# Antibody Fv design against a Gemmatimonadota oxidative damage protection protein

Target sequence: MSDVTCVRCSQTRERMAAPPFRNALGDRIFDSICRTCWTEWLQHQTAVINHYGLDLRDPRAREFLTSQTETFLFGQPQS

Starting Fv, numbered sequentially along each chain: VH: QVQLVQSGAEVKKPGASVKVSCKASGYTFTSSLLHWVRQAPGQGLEWIGKIFPLLDKIHFNQKFEDRATLTVDRSTSTVYMELSSLRSEDTAVYYCAKLELFETSYWGQGTTVTVSS VL: DIQMTQSPSSLSASVGDRVTITCRTSGNDKFGLAWYQQKPGKAPKLLIYNAYTLADAVPSRFSGSGSGTDYTLTISSLQPEDFATYYCQHSEGPLVTFGGGTKVEIK

All structures and changes in binding were computed, and none was checked by measurement.

## 1. VL positions 91 and 92

VL Ser91 to Leu with Glu92 to Leu — predicted call: better. Neither original CDR-L3 residue had touched the target steadily. In a shifted pose, Leu91 packed against target His51 and hydrogen-bonded to it through its backbone, while Leu92 lay against His44, Ala47, Val48 and His51. Leucine probably suited this partly nonpolar helical face. Both substitutions entered the parent sequence.

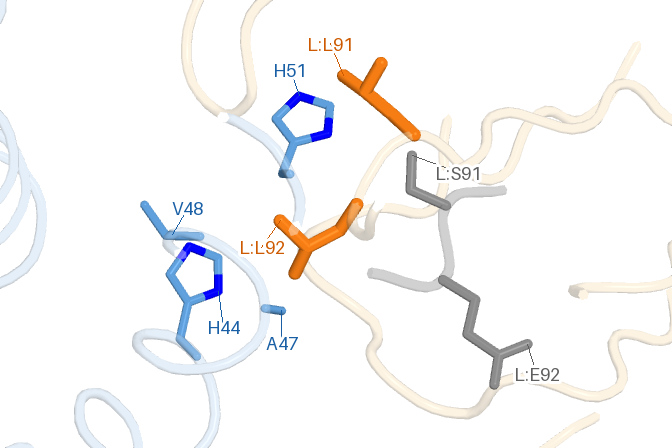
VL Ser91 to Leu and Glu92 to Leu near target His44, Ala47, Val48 and His51, with old side chains gray, new ones orange and target residues blue. Here and below, any dashes link polar atoms that lie close in one sampled model; the text counts only contacts that most of the models share.

## 2. VH position 52 and VL position 93

VH Phe52 to Tyr and VL Gly93 to Arg were examined together, and predicted binding was greatly diminished. Phe52, in CDR-H2, had rested against target Tyr52, Leu54 and Phe64, and the Gly93 backbone had hydrogen-bonded to His51. No reliable pose emerged, so neither the hydroxyl nor the bulky arginine could be singled out. The parent sequence was kept.

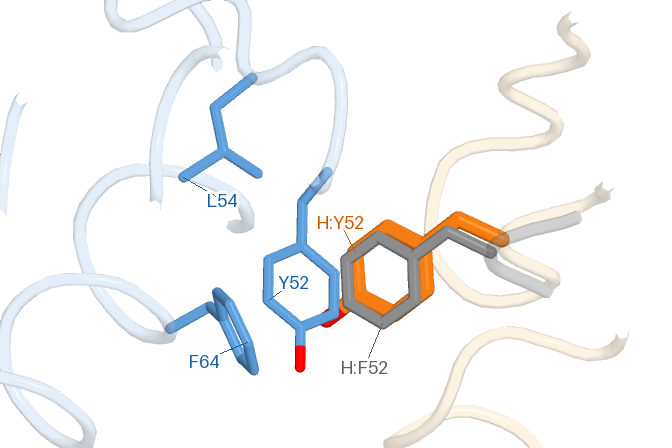
VH Phe52 to Tyr, with target Tyr52, Leu54 and Phe64.

## 3. VL position 94

When VL Pro94 to Ala was modeled, the stability of the complex was about the same. Both residues only grazed target Asn50 and His51, and contacts gained elsewhere came with others lost. The proline ring appeared to contribute little, and the substitution was not adopted.

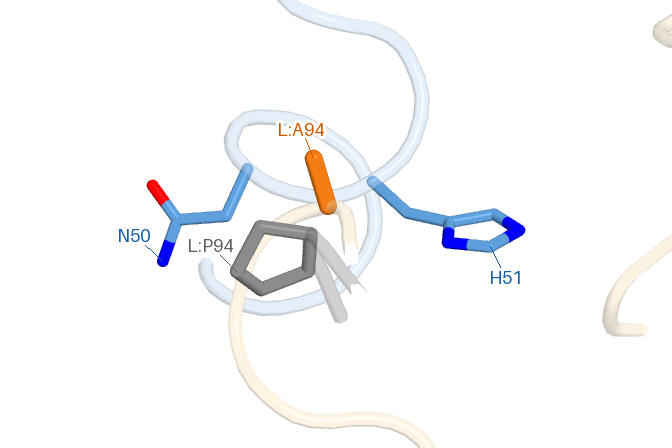
VL Pro94 to Ala, with target Asn50 and His51.

## 4. VH position 55 and VL position 93

VH Leu55 to Phe with VL Gly93 to Tyr gave a looser predicted binder than the parent sequence. Phe55 kept leucine's contacts with target Arg60 and Ala61 but not Leu54. Tyr93 leaned on Asn50 and lacked glycine's backbone bond to His51. The pose moved, and VH Lys50 also lost a bond to His51. Either ring may have been too bulky, and both were dropped.

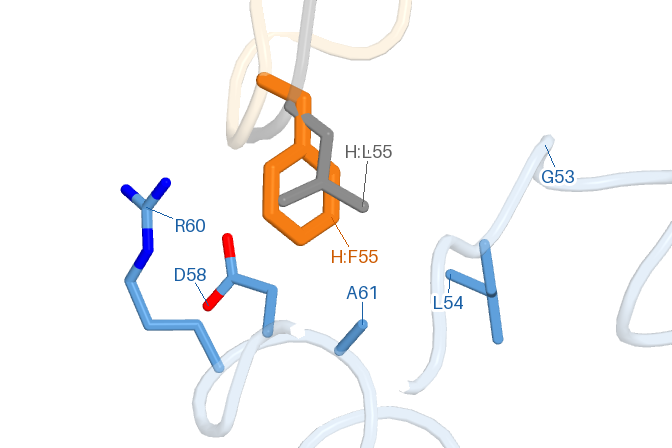
VH Leu55 to Phe, with target Leu54, Arg60 and Ala61.

## 5. VH position 31

Modeling suggested that, upon VH Ser31 to His, the binder gained affinity. This CDR-H1 serine had scarcely reached target Phe64, whereas histidine packed against it. The added ring contact apparently outweighed the loss of a hydrogen bond from VH Glu100 to target Tyr52. His31 was carried forward.

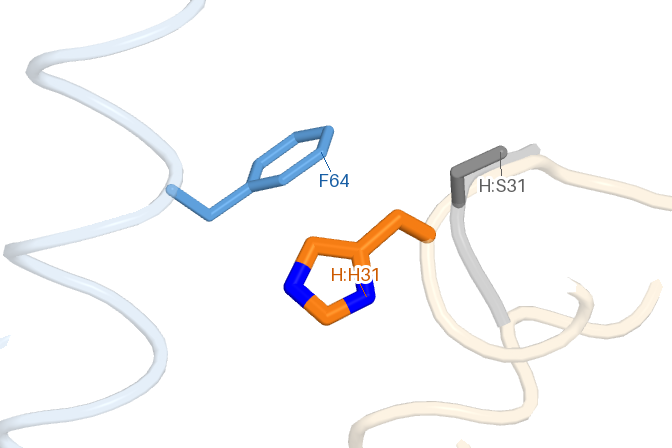
VH Ser31 to His, with target Phe64.

## 6. VH position 101

Had the binder taken on VH Leu101 to Ile, the expected result would have been a loss of binding. This CDR-H3 residue kept its contact with target His51 and added Val48, and VH Glu100 regained its bond to Tyr52. The contacts therefore did not explain the loss, though branching close to the backbone may have suited the loop poorly. Leu101 stayed.

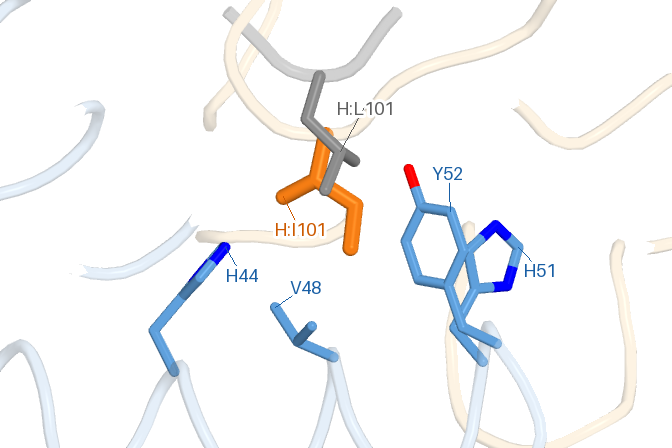
VH Leu101 to Ile, with target Val48, His51 and Tyr52.

## 7. VH position 55 and VL position 93

VH Leu55 to Pro with VL Gly93 to Lys — predicted call: far worse. Leu55 had covered target Leu54, Arg60 and Ala61, and Gly93 had bonded to His51. The variant could not be placed with confidence. Proline may have distorted CDR-H2, or lysine may have crowded CDR-L3. Neither was kept.

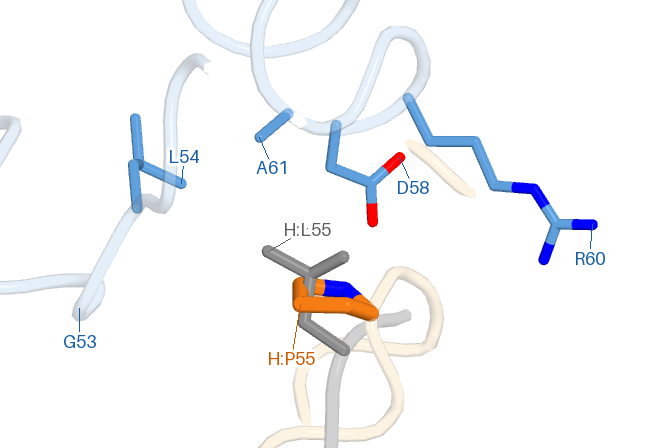
VH Leu55 to Pro, with target Leu54, Arg60 and Ala61.

## 8. VL positions 91 and 92

VL Leu91 to Gln and Leu92 to Pro were examined next, and computed binding was diminished. Gln91 hydrogen-bonded to target His51 but no longer packed against it. Pro92 gave up the helical face from His44 to His51 and only brushed Asn50, while VL Gly93 lost its backbone bond. A polar contact seemed a poor trade for this packing, and both leucines remained.

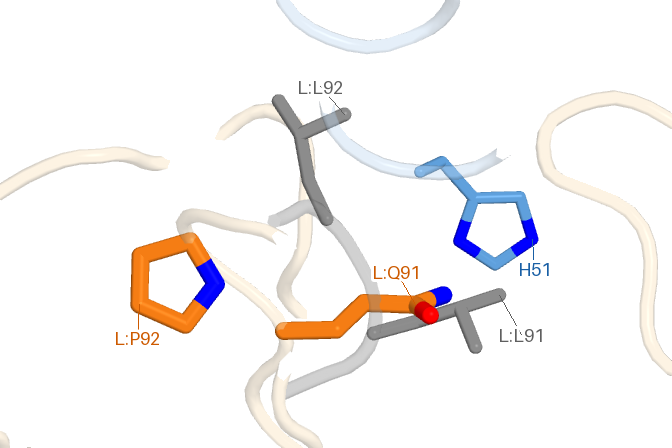
VL Leu91 to Gln and Leu92 to Pro, with target His51.

## 9. VL positions 31, 32 and 96

When VL Phe31 to Tyr, Gly32 to Ser and Val96 to Ala were modeled, the complex was stabilized. Tyr31, in CDR-L1, kept phenylalanine's packing against target His44 and Phe72 and turned its contact with Glu40 into a hydrogen bond. VH Glu100 also recovered its bond to Tyr52. Positions 32 and 96 had no lasting target contact before or after. The new hydroxyl was a plausible contributor but was not tested alone. All three joined the parent sequence.

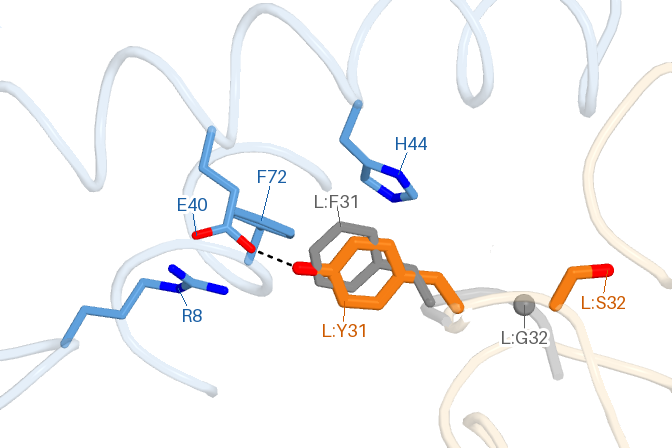
VL Phe31 to Tyr and Gly32 to Ser, with target Glu40, His44 and Phe72.

## 10. VH positions 33 and 52 and VL position 31

VH Leu33 to Ile, VH Phe52 to Leu and VL Tyr31 to Arg gave a far looser predicted binder than the parent sequence. Leu33 had packed against target His51 and Tyr52, and the two aromatic residues had met Phe64 and Phe72, respectively. Removing both rings may have cost too much packing, but without a credible pose the cause stayed open. The set was discarded.

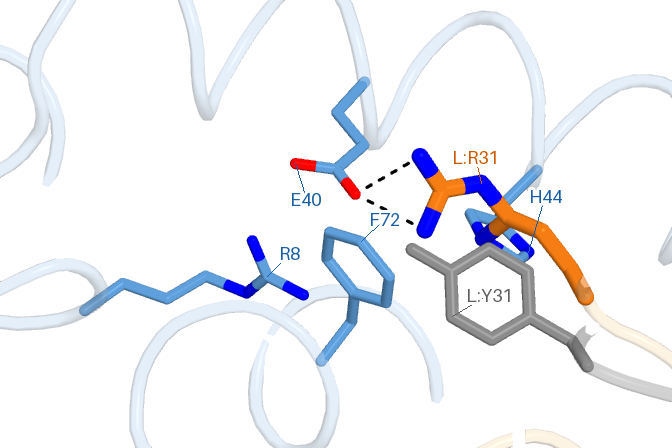
VL Tyr31 to Arg, with target Arg8, Glu40, His44 and Phe72.

## 11. VH positions 54 and 57

Modeling suggested that, upon VH Leu54 to Val and Lys57 to Tyr, the binder lost much affinity. Leu54 had packed against target Arg60 and Phe64 and bonded to Arg60 through its backbone; the shorter valine hardly reached Arg60. Tyr57 kept lysine's contact with target Gly53, added Leu54 and hydrogen-bonded to Asp58. These gains apparently could not offset the lost packing and a shifted pose that cost VH Lys50 a bond to His51. Neither substitution was retained.

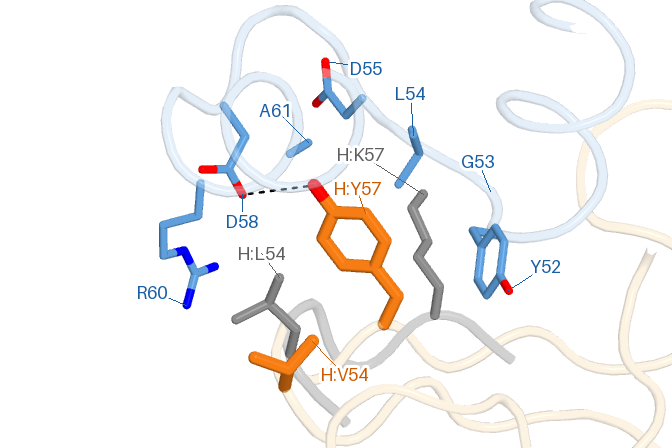
VH Leu54 to Val and Lys57 to Tyr, with target Gly53, Leu54, Asp58 and Arg60.

## 12. VH position 54 and VL positions 91 and 93

Had the binder taken on VH Leu54 to Phe, VL Leu91 to Glu and VL Gly93 to Ser, a large loss of binding would have been expected. Phe54 preserved the contacts with target Arg60 and Phe64, and Glu91 still packed against and bonded to His51. Ser93, however, traded the backbone bond to His51 for contact with Asn50. The pose shifted, drawing VH Phe52 and Leu55 off target Leu54. As in step 4, a side chain at VL 93 may have been disruptive. The parent sequence stood.

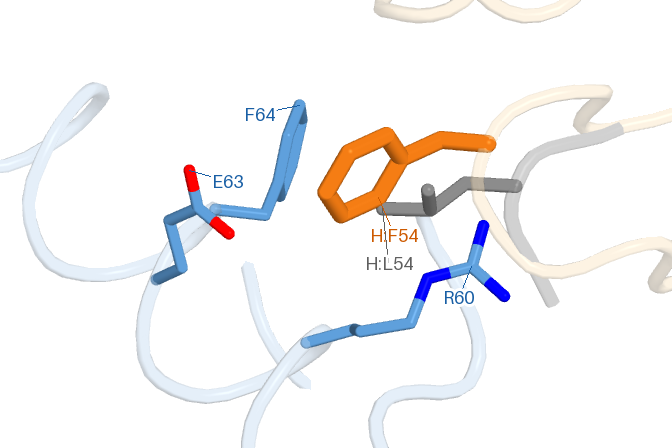
VH Leu54 to Phe, with target Arg60, Glu63 and Phe64.

## 13. VH positions 33 and 100

VH Leu33 to Trp with Glu100 to Trp — predicted call: far worse. Trp33 kept the packing against target His51 and Tyr52 and bonded to the His51 backbone. Trp100 spread over Val48, His51 and Tyr52 but lacked glutamate's bond to Tyr52. The large rings probably displaced the binder, since the pose changed and VH Lys50 lost its bonds to His51. Both were rejected.

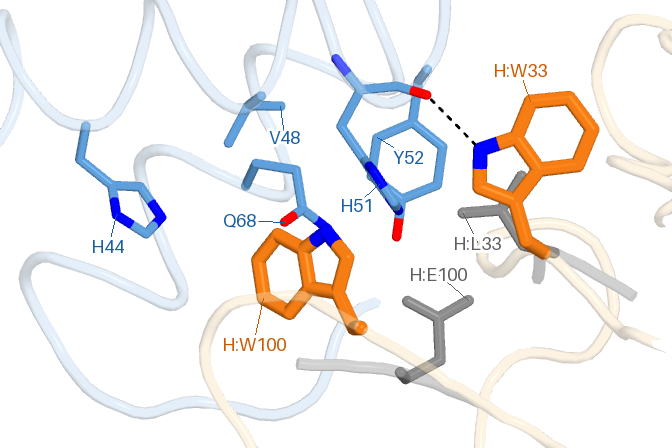
VH Leu33 to Trp and Glu100 to Trp, with target Val48, His51 and Tyr52.

## 14. VL positions 92 and 94

VL Leu92 to Val and Pro94 to Ala were examined, and predicted binding fell sharply. Val92 lost leucine's hold on target His44, Ala47 and His51, and Ala94 only skimmed Asn50, where proline had packed. The backbone bonds from VL Leu91 and Gly93 to His51 also disappeared. Since Ala94 had been neutral in an earlier parent sequence, valine was the likelier cause. Neither was carried forward.

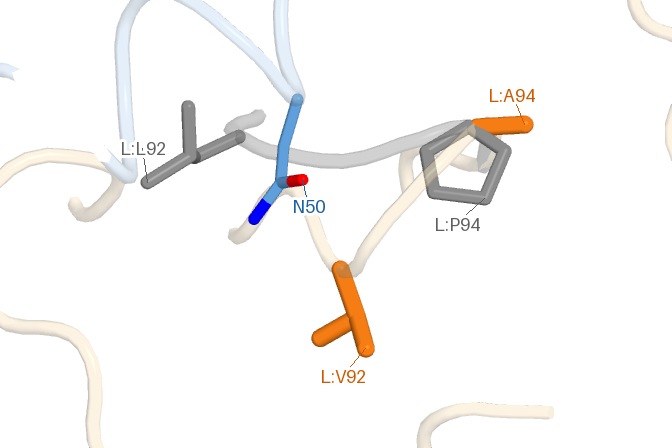
VL Leu92 to Val and Pro94 to Ala, with target Asn50.

## 15. VL positions 31 and 92

When VL Tyr31 to Met and Leu92 to Asn were modeled, the complex was strongly destabilized. Met31 touched target Gln43 and His44 but lost the Glu40 bond and the Phe72 packing. Polar Asn92 made no persistent contact, and in the altered pose VH Lys50 and VL Gly93 lost bonds to His51. Both VL anchors seemed weakened, and the parent sequence was kept.

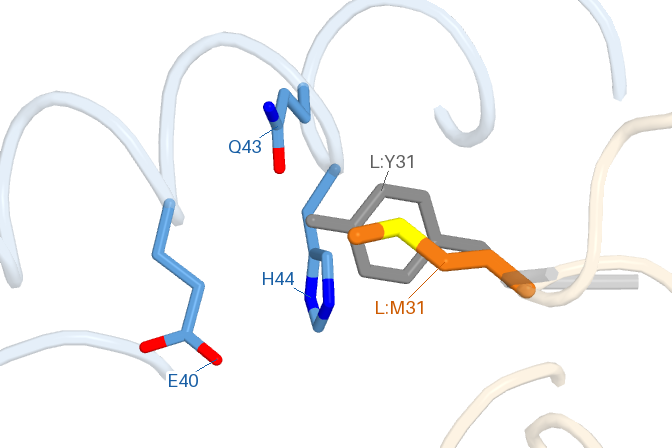
VL Tyr31 to Met, with target Glu40, Gln43 and His44.

## 16. VH positions 55 and 101

VH Leu55 to Trp with Leu101 to Val gave a much looser predicted binder than the parent sequence. Trp55 matched leucine's contacts with target Leu54, Arg60 and Ala61, but VH Phe52 lost target Leu54 and VH Leu54 lost Phe64, suggesting crowding. Val101 only grazed His51, against which leucine had packed. The pair was dropped.

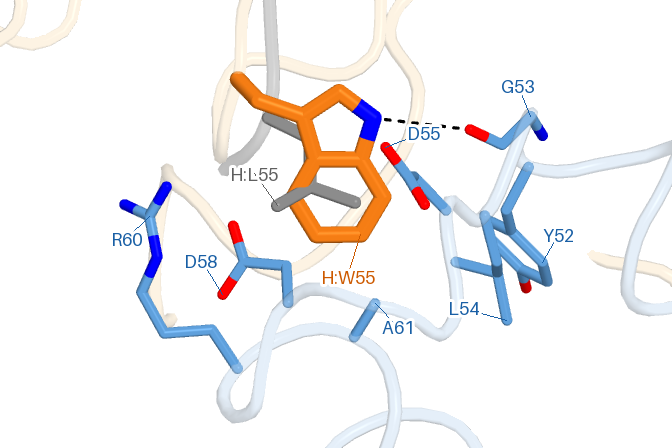
VH Leu55 to Trp, with target Leu54, Arg60 and Ala61.

## 17. VL positions 31 and 92

Modeling suggested that, upon VL Tyr31 to Gly and Leu92 to Ile, the binder lost affinity. Glycine gave up target Glu40, His44 and Phe72, and Ile92 kept Ala47 but not His44 or His51. VH Phe102 picked up Thr71 and Phe72, which may have cushioned the loss. Tyr31 and Leu92 stayed.

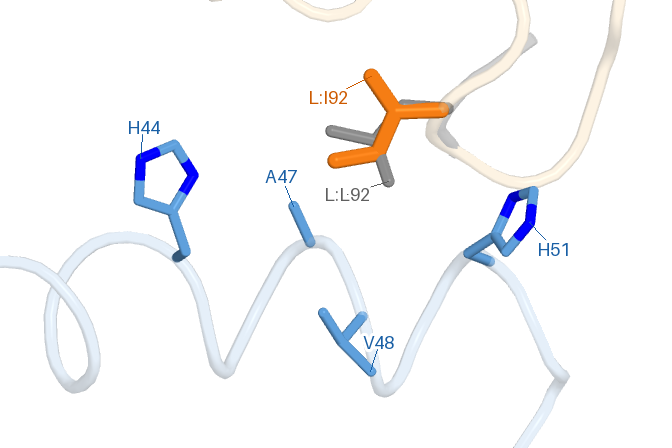
VL Leu92 to Ile, with target His44, Ala47, Val48 and His51.

## 18. VH positions 33 and 54

Had the binder taken on VH Leu33 to Phe and Leu54 to Asp, the predicted result would have been a severe loss of binding. No dependable pose was found. Phenylalanine may have fitted poorly against target His51 and Tyr52, or aspartate may have been unsuited to leucine's place against Phe64, despite nearby Arg60. Both were discarded.

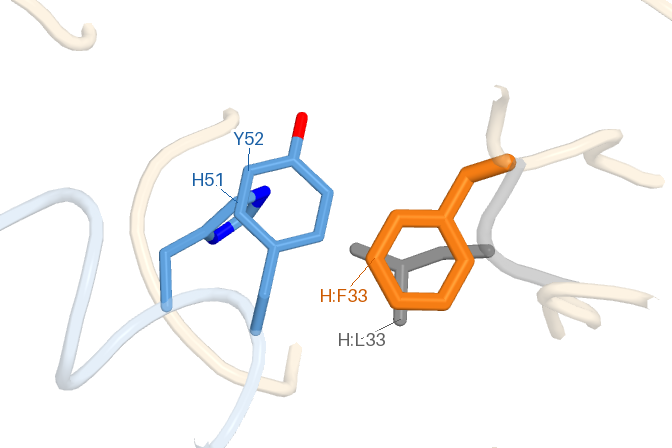
VH Leu33 to Phe, with target His51 and Tyr52.

## Final design and target preferences

The best design was the one from step 9: VH: QVQLVQSGAEVKKPGASVKVSCKASGYTFTHSLLHWVRQAPGQGLEWIGKIFPLLDKIHFNQKFEDRATLTVDRSTSTVYMELSSLRSEDTAVYYCAKLELFETSYWGQGTTVTVSS VL: DIQMTQSPSSLSASVGDRVTITCRTSGNDKYSLAWYQQKPGKAPKLLIYNAYTLADAVPSRFSGSGSGTDYTLTISSLQPEDFATYYCQHLLGPLATFGGGTKVEIK

It carried VH Ser31 to His and VL Phe31 to Tyr, Gly32 to Ser, Ser91 to Leu, Glu92 to Leu and Val96 to Ala. Its predicted binding was far better than that of the starting Fv, with moderate confidence in the interface.

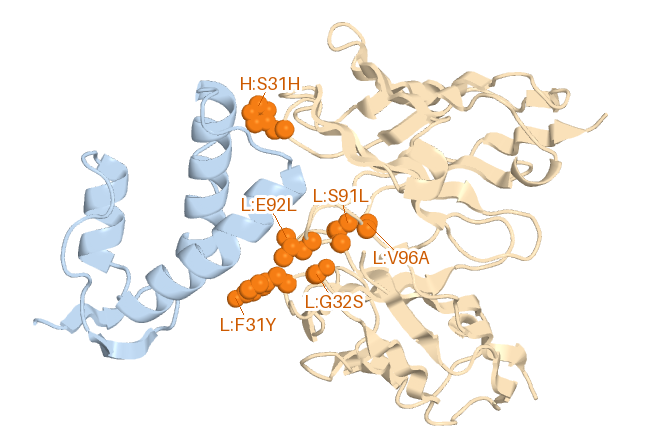
The final complex, with the target pale blue, the binder pale orange and side chains that differ from the start as orange spheres.

The predictions favored an interface centered on target His51, with leucines packed against it from VH 33, VH 101, VL 91 and VL 92, and hydrogen bonds from VH Lys50 and the backbones of VL Leu91 and Gly93. On one side, the target patch of Tyr52, Leu54, Arg60, Ala61 and Phe64 was best met by histidine at VH 31, phenylalanine at VH 52 and leucines at VH 54 and 55. On the other, tyrosine at VL 31 offered a ring to target His44 and Phe72 and a hydroxyl to Glu40.

The models disfavored isoleucine or valine in place of the interface leucines, larger rings at VH 33, 54, 55 and 100, polar residues at VL 91 and 92, and every side chain tried at VL 93. Most of these were tested only in combination, so their individual costs remained uncertain. Overall, the predictions favored adding contacts at underused positions while preserving the hydrogen bonds to target His51.